Side-chain substitutions in a nanobody directed at a bacterial immunity protein

The target is immunity protein 50 of a polymorphic toxin system from Granulicella aggregans.

Target sequence: MQVLDIQGYSYEPSEGLLRTLNRSLVTSGGWVIDRRPISSTNYEFTLEIELRFVLDLYAGVIASGVELTRANHLAFTDLCTCRLHLKGSSELRQIIGIRLEVCFLSQQGSNALLHPGYSVA

Starting nanobody, numbered sequentially along the chain: QVQLVESGGGLVQAGGSLRLSCAASGITLSNAIVAWYRQDPGKQRALVARIDTDGDADYDDSVKGRFTISRDNAKNTVHLQMNSLKPEDTAVYYCNAYDEVRSGQYWGQGTQVTVSS

The two are predicted to dock like this:
């Protein structure tokens, strides 16, 4: 199974964006295997999706408010281009794994103030 | 404990119909995006139909007009009405639910559908 590593960031509060992102991943046709914090400011989604839906997934990630680096935009568009070369092929139903890490920049210096569980002694 | 249980699969002749059911415990399906997936032997699973919390449904092109996904909130179930079945519809069918309230995603154990010519 091919696995794509994507890194993105957001200035939005993590709780609302993570919920919106998760919904966008699912409505695009993906399914979330795991969602976990990897640090106080970074969260990782592990998901799978059929290659034929990768354009919808890309649009959904962006629409959720995640900003991508240029390299990660290219990684998505390369997959979308690969999808076009497989038109009519059973390989379009191929499952792609995606690890999506999001860094919440508004939280790097004060993340405890944005989440009650972090700010309570 | 969240549990999804599929039922209603079986052997049917081509042209026939089956109604699959996905019954949930531990979550309320009216708050879930629910989908049916199929898996052929030796292949990866593929989306067949999906219904969102507003009742909007999406279908794979190969089943449009033949399959209907519907929600029964009173019984906490989602159904897949499968009409005009073809041998190529033979697969294990899995229910998947994404609970929007808790952002949890769950799978059933699958039910076999076999369509003979």
């Amino acid at each position: 199974m091919q696995v794509l590593d994507i890194q993105g960031y957001s200035y939005e509060p993590s709780e609302g964006l993570l919920r919106t992102l998760n919904r966008s991943l699912v409505t695009s046709g993906g399914w979330v295997i795991d969602r976990r914090p990897i640090s106080s400011t970074n969260y990782e989604f592990t998901l799978e999706i059929e290659l034929r839906f990768v354009l919808d997934l890309y649009a959904g990630v962006i629409a959720s408010g995640v900003e991508l680096t240029r390299a990660n935009h290219l990684a998505f568009t390369d997959l979308c281009t690969c999808r076009l070369h497989l038109k009519g092929s059973s390989e379009l139903r191929q499952i792609i794994g995606i690890r999506l890490e999001v860094c919440f920049l508004s939280q790097q210096g004060s993340n405890a103030l944005l989440h009650p569980g972090y700010s309570v002694a | 404990q969240v549990q999804l249980v599929e039922s209603g699969g079986g052997l049917v002749q081509a042209g026939g119909s089956l109604r699959l059911s996905c019954a949930a415990s531990g979550i309320t399906l009216s708050n879930a995006i629910v989908a049916w997936y199929r898996q052929d032997p030796g292949k990866q699973r593929a989306l067949v139909a999906r219904i969102d919390t507003d009742g909007d449904a999406d279908y794979d092109d190969s089943v449009k007009g033949r399959f209907t996904i519907s929600r029964d909130n009173a019984k906490n179930t989602v159904h897949l009405q499968m009409n005009s079945l073809k041998p190529e519809d033979t697969a294990v069918y899995y229910c998947n639910a994404y609970d929007e309230v808790r952002s949890g995603q769950y799978w059933g154990q699958g039910t076999q559908v076999t369509v003979s010519s």

All structures and effects described here come from computational prediction, and no binding was measured.

The first variant, Y98E, pushes predicted binding sharply downward. In the starting binder, Y98 of CDR3 rests against N22, R23 and V26 on a target helix, whereas the variant has no reliable placement on the target. A charged glutamate probably cannot replace the ring's broad packing surface, even beside an arginine.

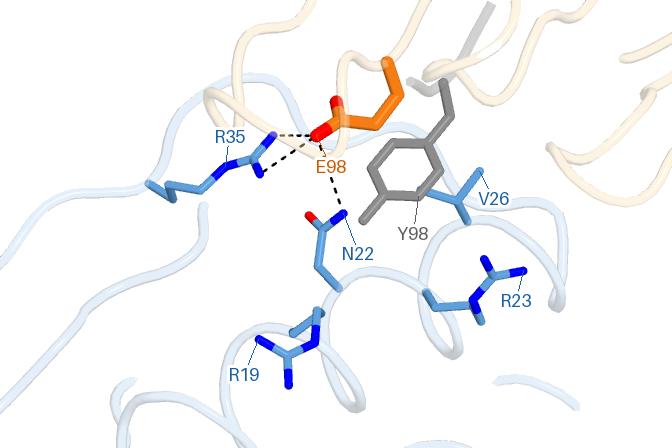
Y98E beside target residues R19, N22, R23, V26 and R35, with the old side chain in gray, the new one in orange and the target's residues in blue. The close-ups each come from a single predicted structure, whose polar contacts are dashed; the text counts only contacts that most of the models share.

Introduced together into CDR3, V101T, S103D and Q105N impair predicted binding. Originally, V101 makes no lasting contact, S103 grazes the target's R19, N22 and R35, and Q105 lies against target W31 while hydrogen bonding to the backbone of V32. The shorter asparagine may fall short of that strand, but the variant's position is uncertain and no single substitution can be blamed.

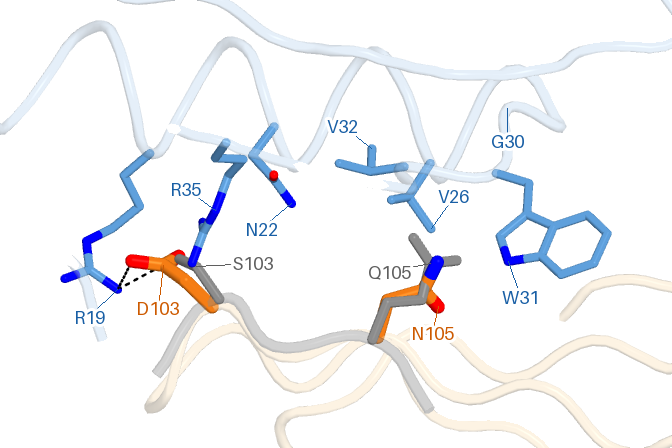
Q105N and S103D with target residues R19, N22, V26, W31, V32 and R35.

With Y98I, E100T and S103D, the modelled affinity falls steeply, and no dependable binding mode emerges. The variant gives up both the tyrosine ring and the salt bridge from binder E100 to target R23. Either loss could matter, as could the added aspartate.

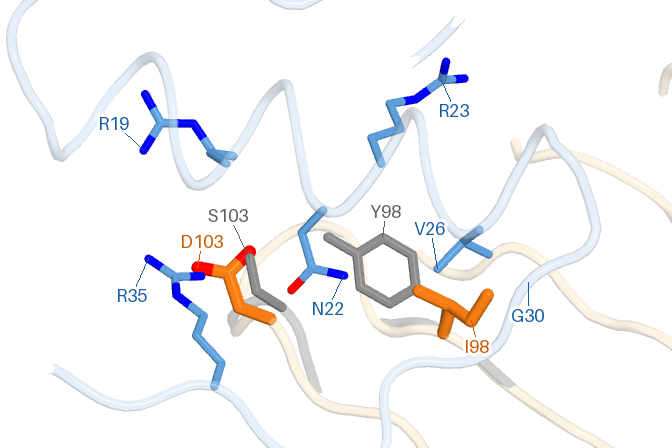
Y98I and S103D, overlaid on the earlier design's pose, near target residues R19, N22, R23, V26 and R35.

On its own, S103G lowers predicted binding and leaves the complex poorly defined. The serine's faint contacts with target R19, N22 and R35 hardly explain this, although glycine may make CDR3 too flexible.

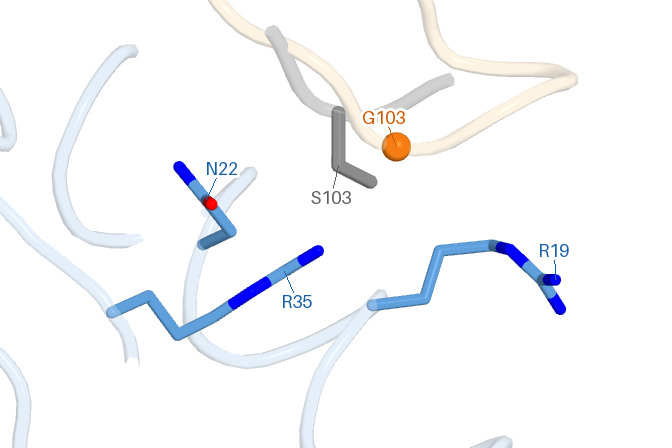
S103G with target residues R19, N22 and R35.

S103Y is likewise expected to weaken binding. No convincing arrangement is found with tyrosine in place of the lightly engaged serine, perhaps because a bulky, rigid ring fits badly among the same three target residues.

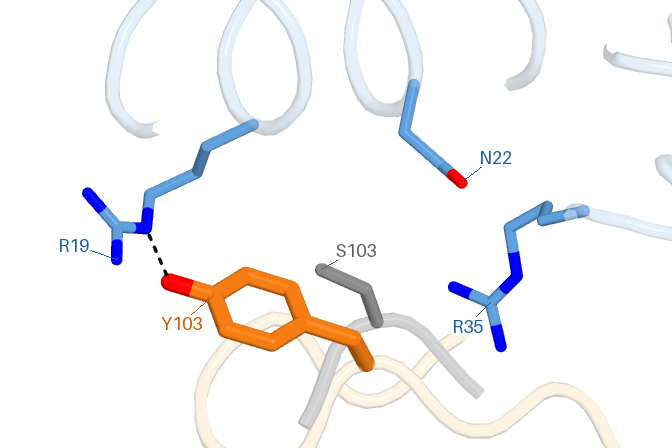
S103Y with target residues R19, N22 and R35.

With I33L in CDR1, the predicted affinity rises, and this variant becomes the running best. Isoleucine touches only V26 of the target, while leucine reaches both V26 and T27. Binder Q105 also gains contact with V26, though Y98 stops packing against target N22. Leucine branches farther from the backbone, which may fit it better to this part of the helix.

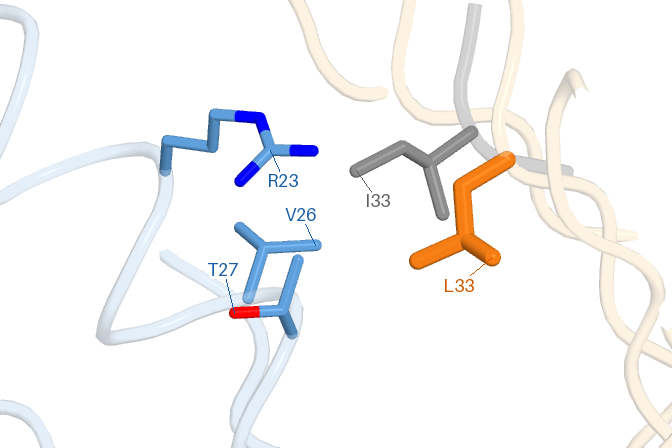
I33L with target residues R23, V26 and T27.

Made on this new background, Y98I drives predicted binding far downward. The tyrosine covers target R23 and V26, and with isoleucine the binder has no well-defined placement. Hydrophobicity alone therefore seems insufficient, and the ring's reach or its hydroxyl is probably needed.

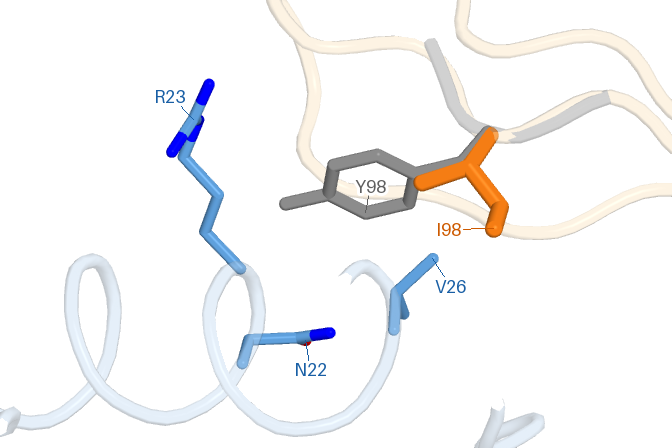
Y98I, superposed on the earlier design's pose, with target residues N22, R23 and V26.

In the same binder, L33V severely impairs modelled binding, and the docking becomes uncertain. Valine is one carbon smaller than leucine and branches next to the backbone, so it probably cannot span target V26 and T27.

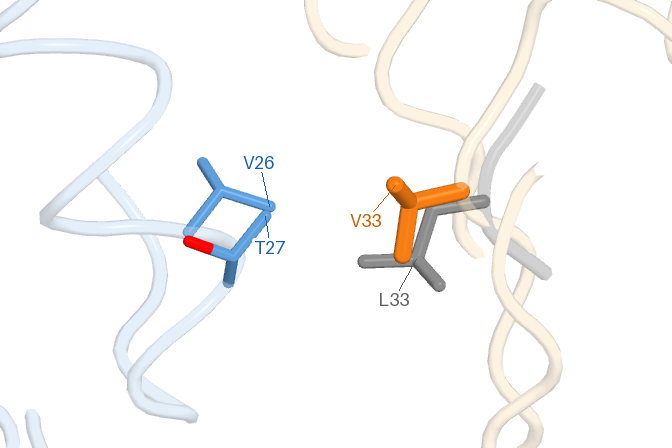
L33V with target residues V26 and T27.

With L33Y, S103D and Q105N, the computed affinity drops greatly. In the running best, L33 meets target V26 and T27, the backbone of S103 hydrogen bonds to target R35, and Q105 engages target V26, W31 and V32. None of these contacts can be confirmed in the variant. Crowding by tyrosine is plausible, but the three effects cannot be separated.

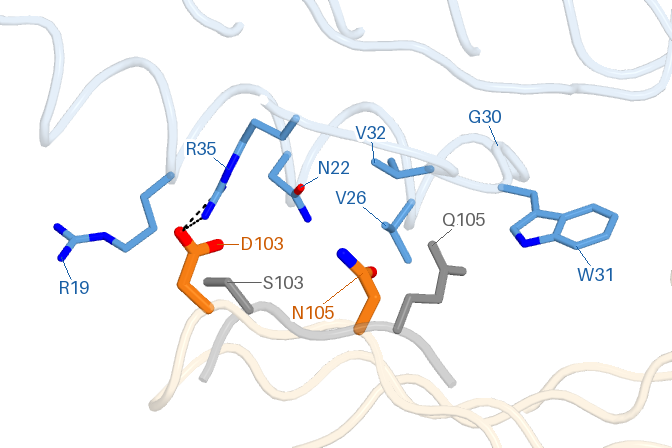
S103D and Q105N with target residues R19, N22, V26, W31, V32 and R35.

S103Q moves predicted binding upward and joins I33L in the running best. Glutamine keeps the backbone hydrogen bond to target R35, and additionally lies against target R19 and hydrogen bonds to its backbone. A long, flexible, neutral side chain appears to offer reach that serine and glycine lack, without the rigid bulk of tyrosine.

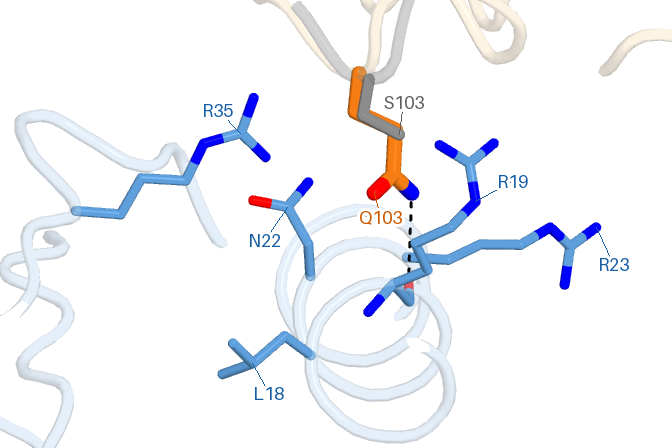
S103Q with target residues L18, R19, N22, R23 and R35.

When introduced into CDR3, E100R greatly weakens predicted binding. The glutamate packs against target R23 and forms a salt bridge with it, while the arginine variant has no trustworthy pose. The likely cause is that an attractive charge pair becomes a repulsive one.

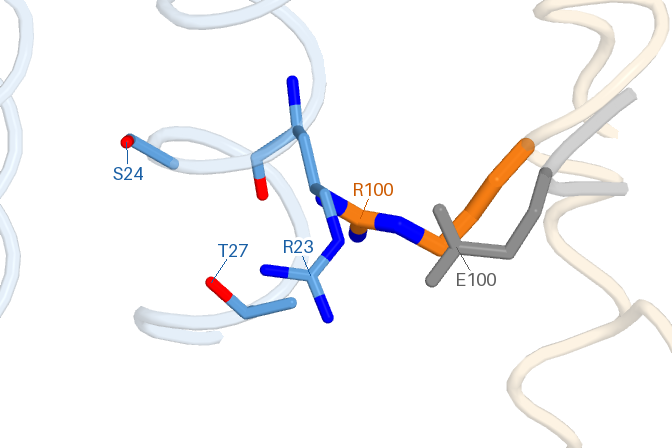
E100R, laid onto the earlier design's pose, with target residues R23, S24 and T27.

With E100K, the expected affinity also falls steeply, again without a settled complex. Lysine differs from arginine in shape but equally removes the acidic partner of target R23, which supports an explanation based on charge.

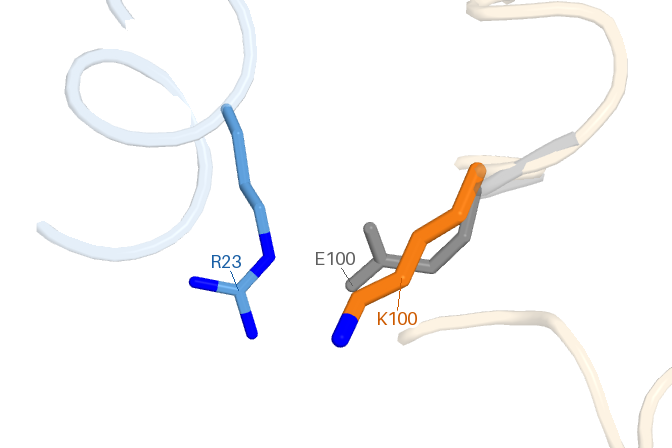
E100K, laid onto the earlier design's pose, with target residue R23.

Together, D54G and D58S in CDR2 and G104I in CDR3 raise predicted binding, and all three enter the running best. None of these positions holds a steady contact with the target before or after, so direct contacts do not explain the gain. Altered loop conformation or the removal of two negative charges might contribute, but no substitution can be credited individually.

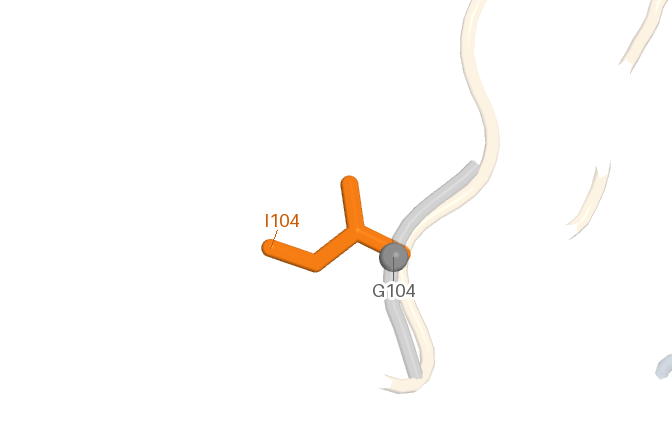
G104I, with no target residue near enough to be drawn.

Applied to that design, G54E, Q103S and I104G strongly impair modelled binding. Binder positions 54 and 104 remain without steady contacts. In the running best, Q103 now packs against target R19 and N22 and hydrogen bonds to both the side chain and backbone of R19. Serine makes hydrogen bonds to target R19 and R35 but loses the packing. This agrees with the earlier preference for glutamine, although the other two substitutions may share responsibility.

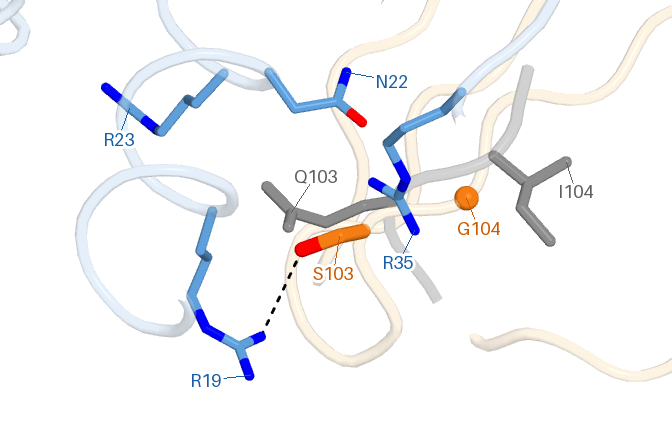
Q103S and I104G with target residues R19, N22, R23 and R35.

With Y98N, the predicted affinity falls a long way. The tyrosine at this stage hydrogen bonds to target N22 and rests on R23 and V26, of which asparagine retains only V26. Binder Q105 also loses its packing against target V26 and W31, suggesting that the ring helps hold neighbouring parts of CDR3 in place.

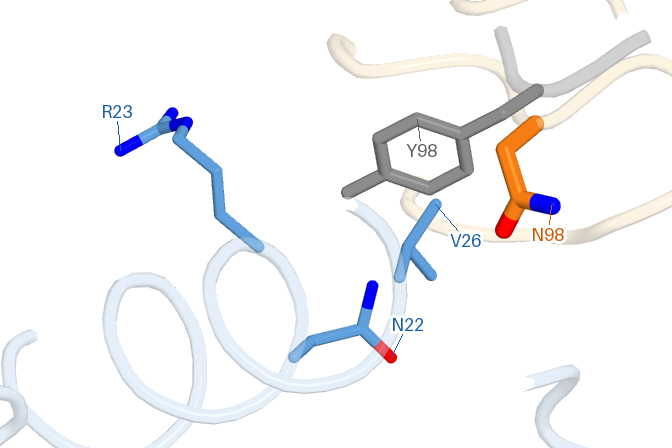
Y98N with target residues N22, R23 and V26.

The combination of T28S in CDR1 with D99S and V101T in CDR3 leaves predicted binding essentially unmoved, and it is not carried forward. Of the original residues, only V101 even brushes the target, at R19, and no replacement makes a steady contact. Binder Q103 trades packing against target N22 for a backbone hydrogen bond to it. These peripheral positions appear to tolerate this set of substitutions.

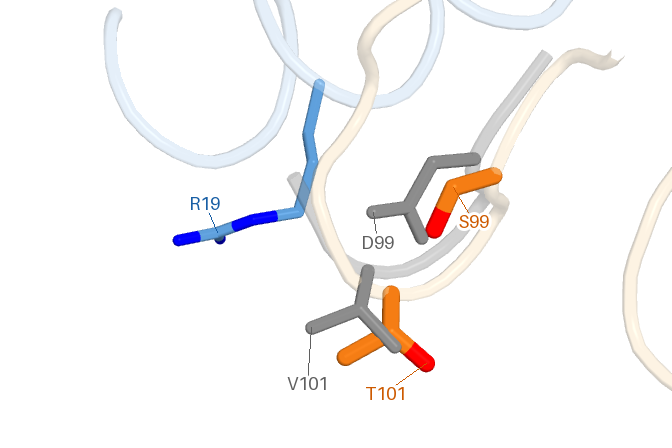
V101T and D99S with target residue R19.

The best design overall carries I33L, D54G, D58S, S103Q and G104I. It is predicted to bind far better than the starting nanobody, although confidence in its interface is only moderate.

Final sequence: QVQLVESGGGLVQAGGSLRLSCAASGITLSNALVAWYRQDPGKQRALVARIDTGGDASYDDSVKGRFTISRDNAKNTVHLQMNSLKPEDTAVYYCNAYDEVRQIQYWGQGTQVTVSS

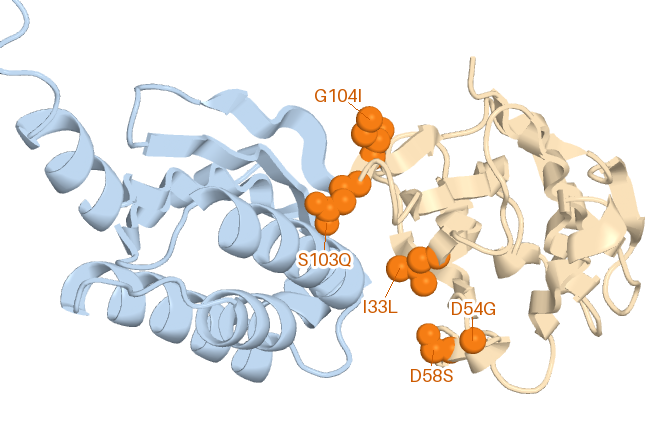
The whole final complex, with the target in pale blue, the binder in pale orange and the side chains that differ from the start as orange spheres.

The predictions favor a binder that covers the target helix from R19 to T27 with closely fitted side chains. Binder position 98 does best with tyrosine, which spans target N22, R23 and V26, and position 100 with an acidic partner for R23. Leucine is preferred at position 33, where it finally rests on target T27, and the long, neutral glutamine at position 103, against target R19 and N22. Q105, changed only in combinations, links target V26 to W31 and the backbone of V32.

The remaining contacts persist in the models but were never tested by substitution. Binder Y37 and W107 pack aromatic rings against target W31, R50 hydrogen bonds to the backbone of target T27, Q44 and L47 meet target I95 and F53 respectively, and D60 forms salt bridges with target R52 and R93. On the binder, the predictions argue against a smaller, non-aromatic residue at 98, a positive charge at 100, valine at 33, and glycine or tyrosine at 103.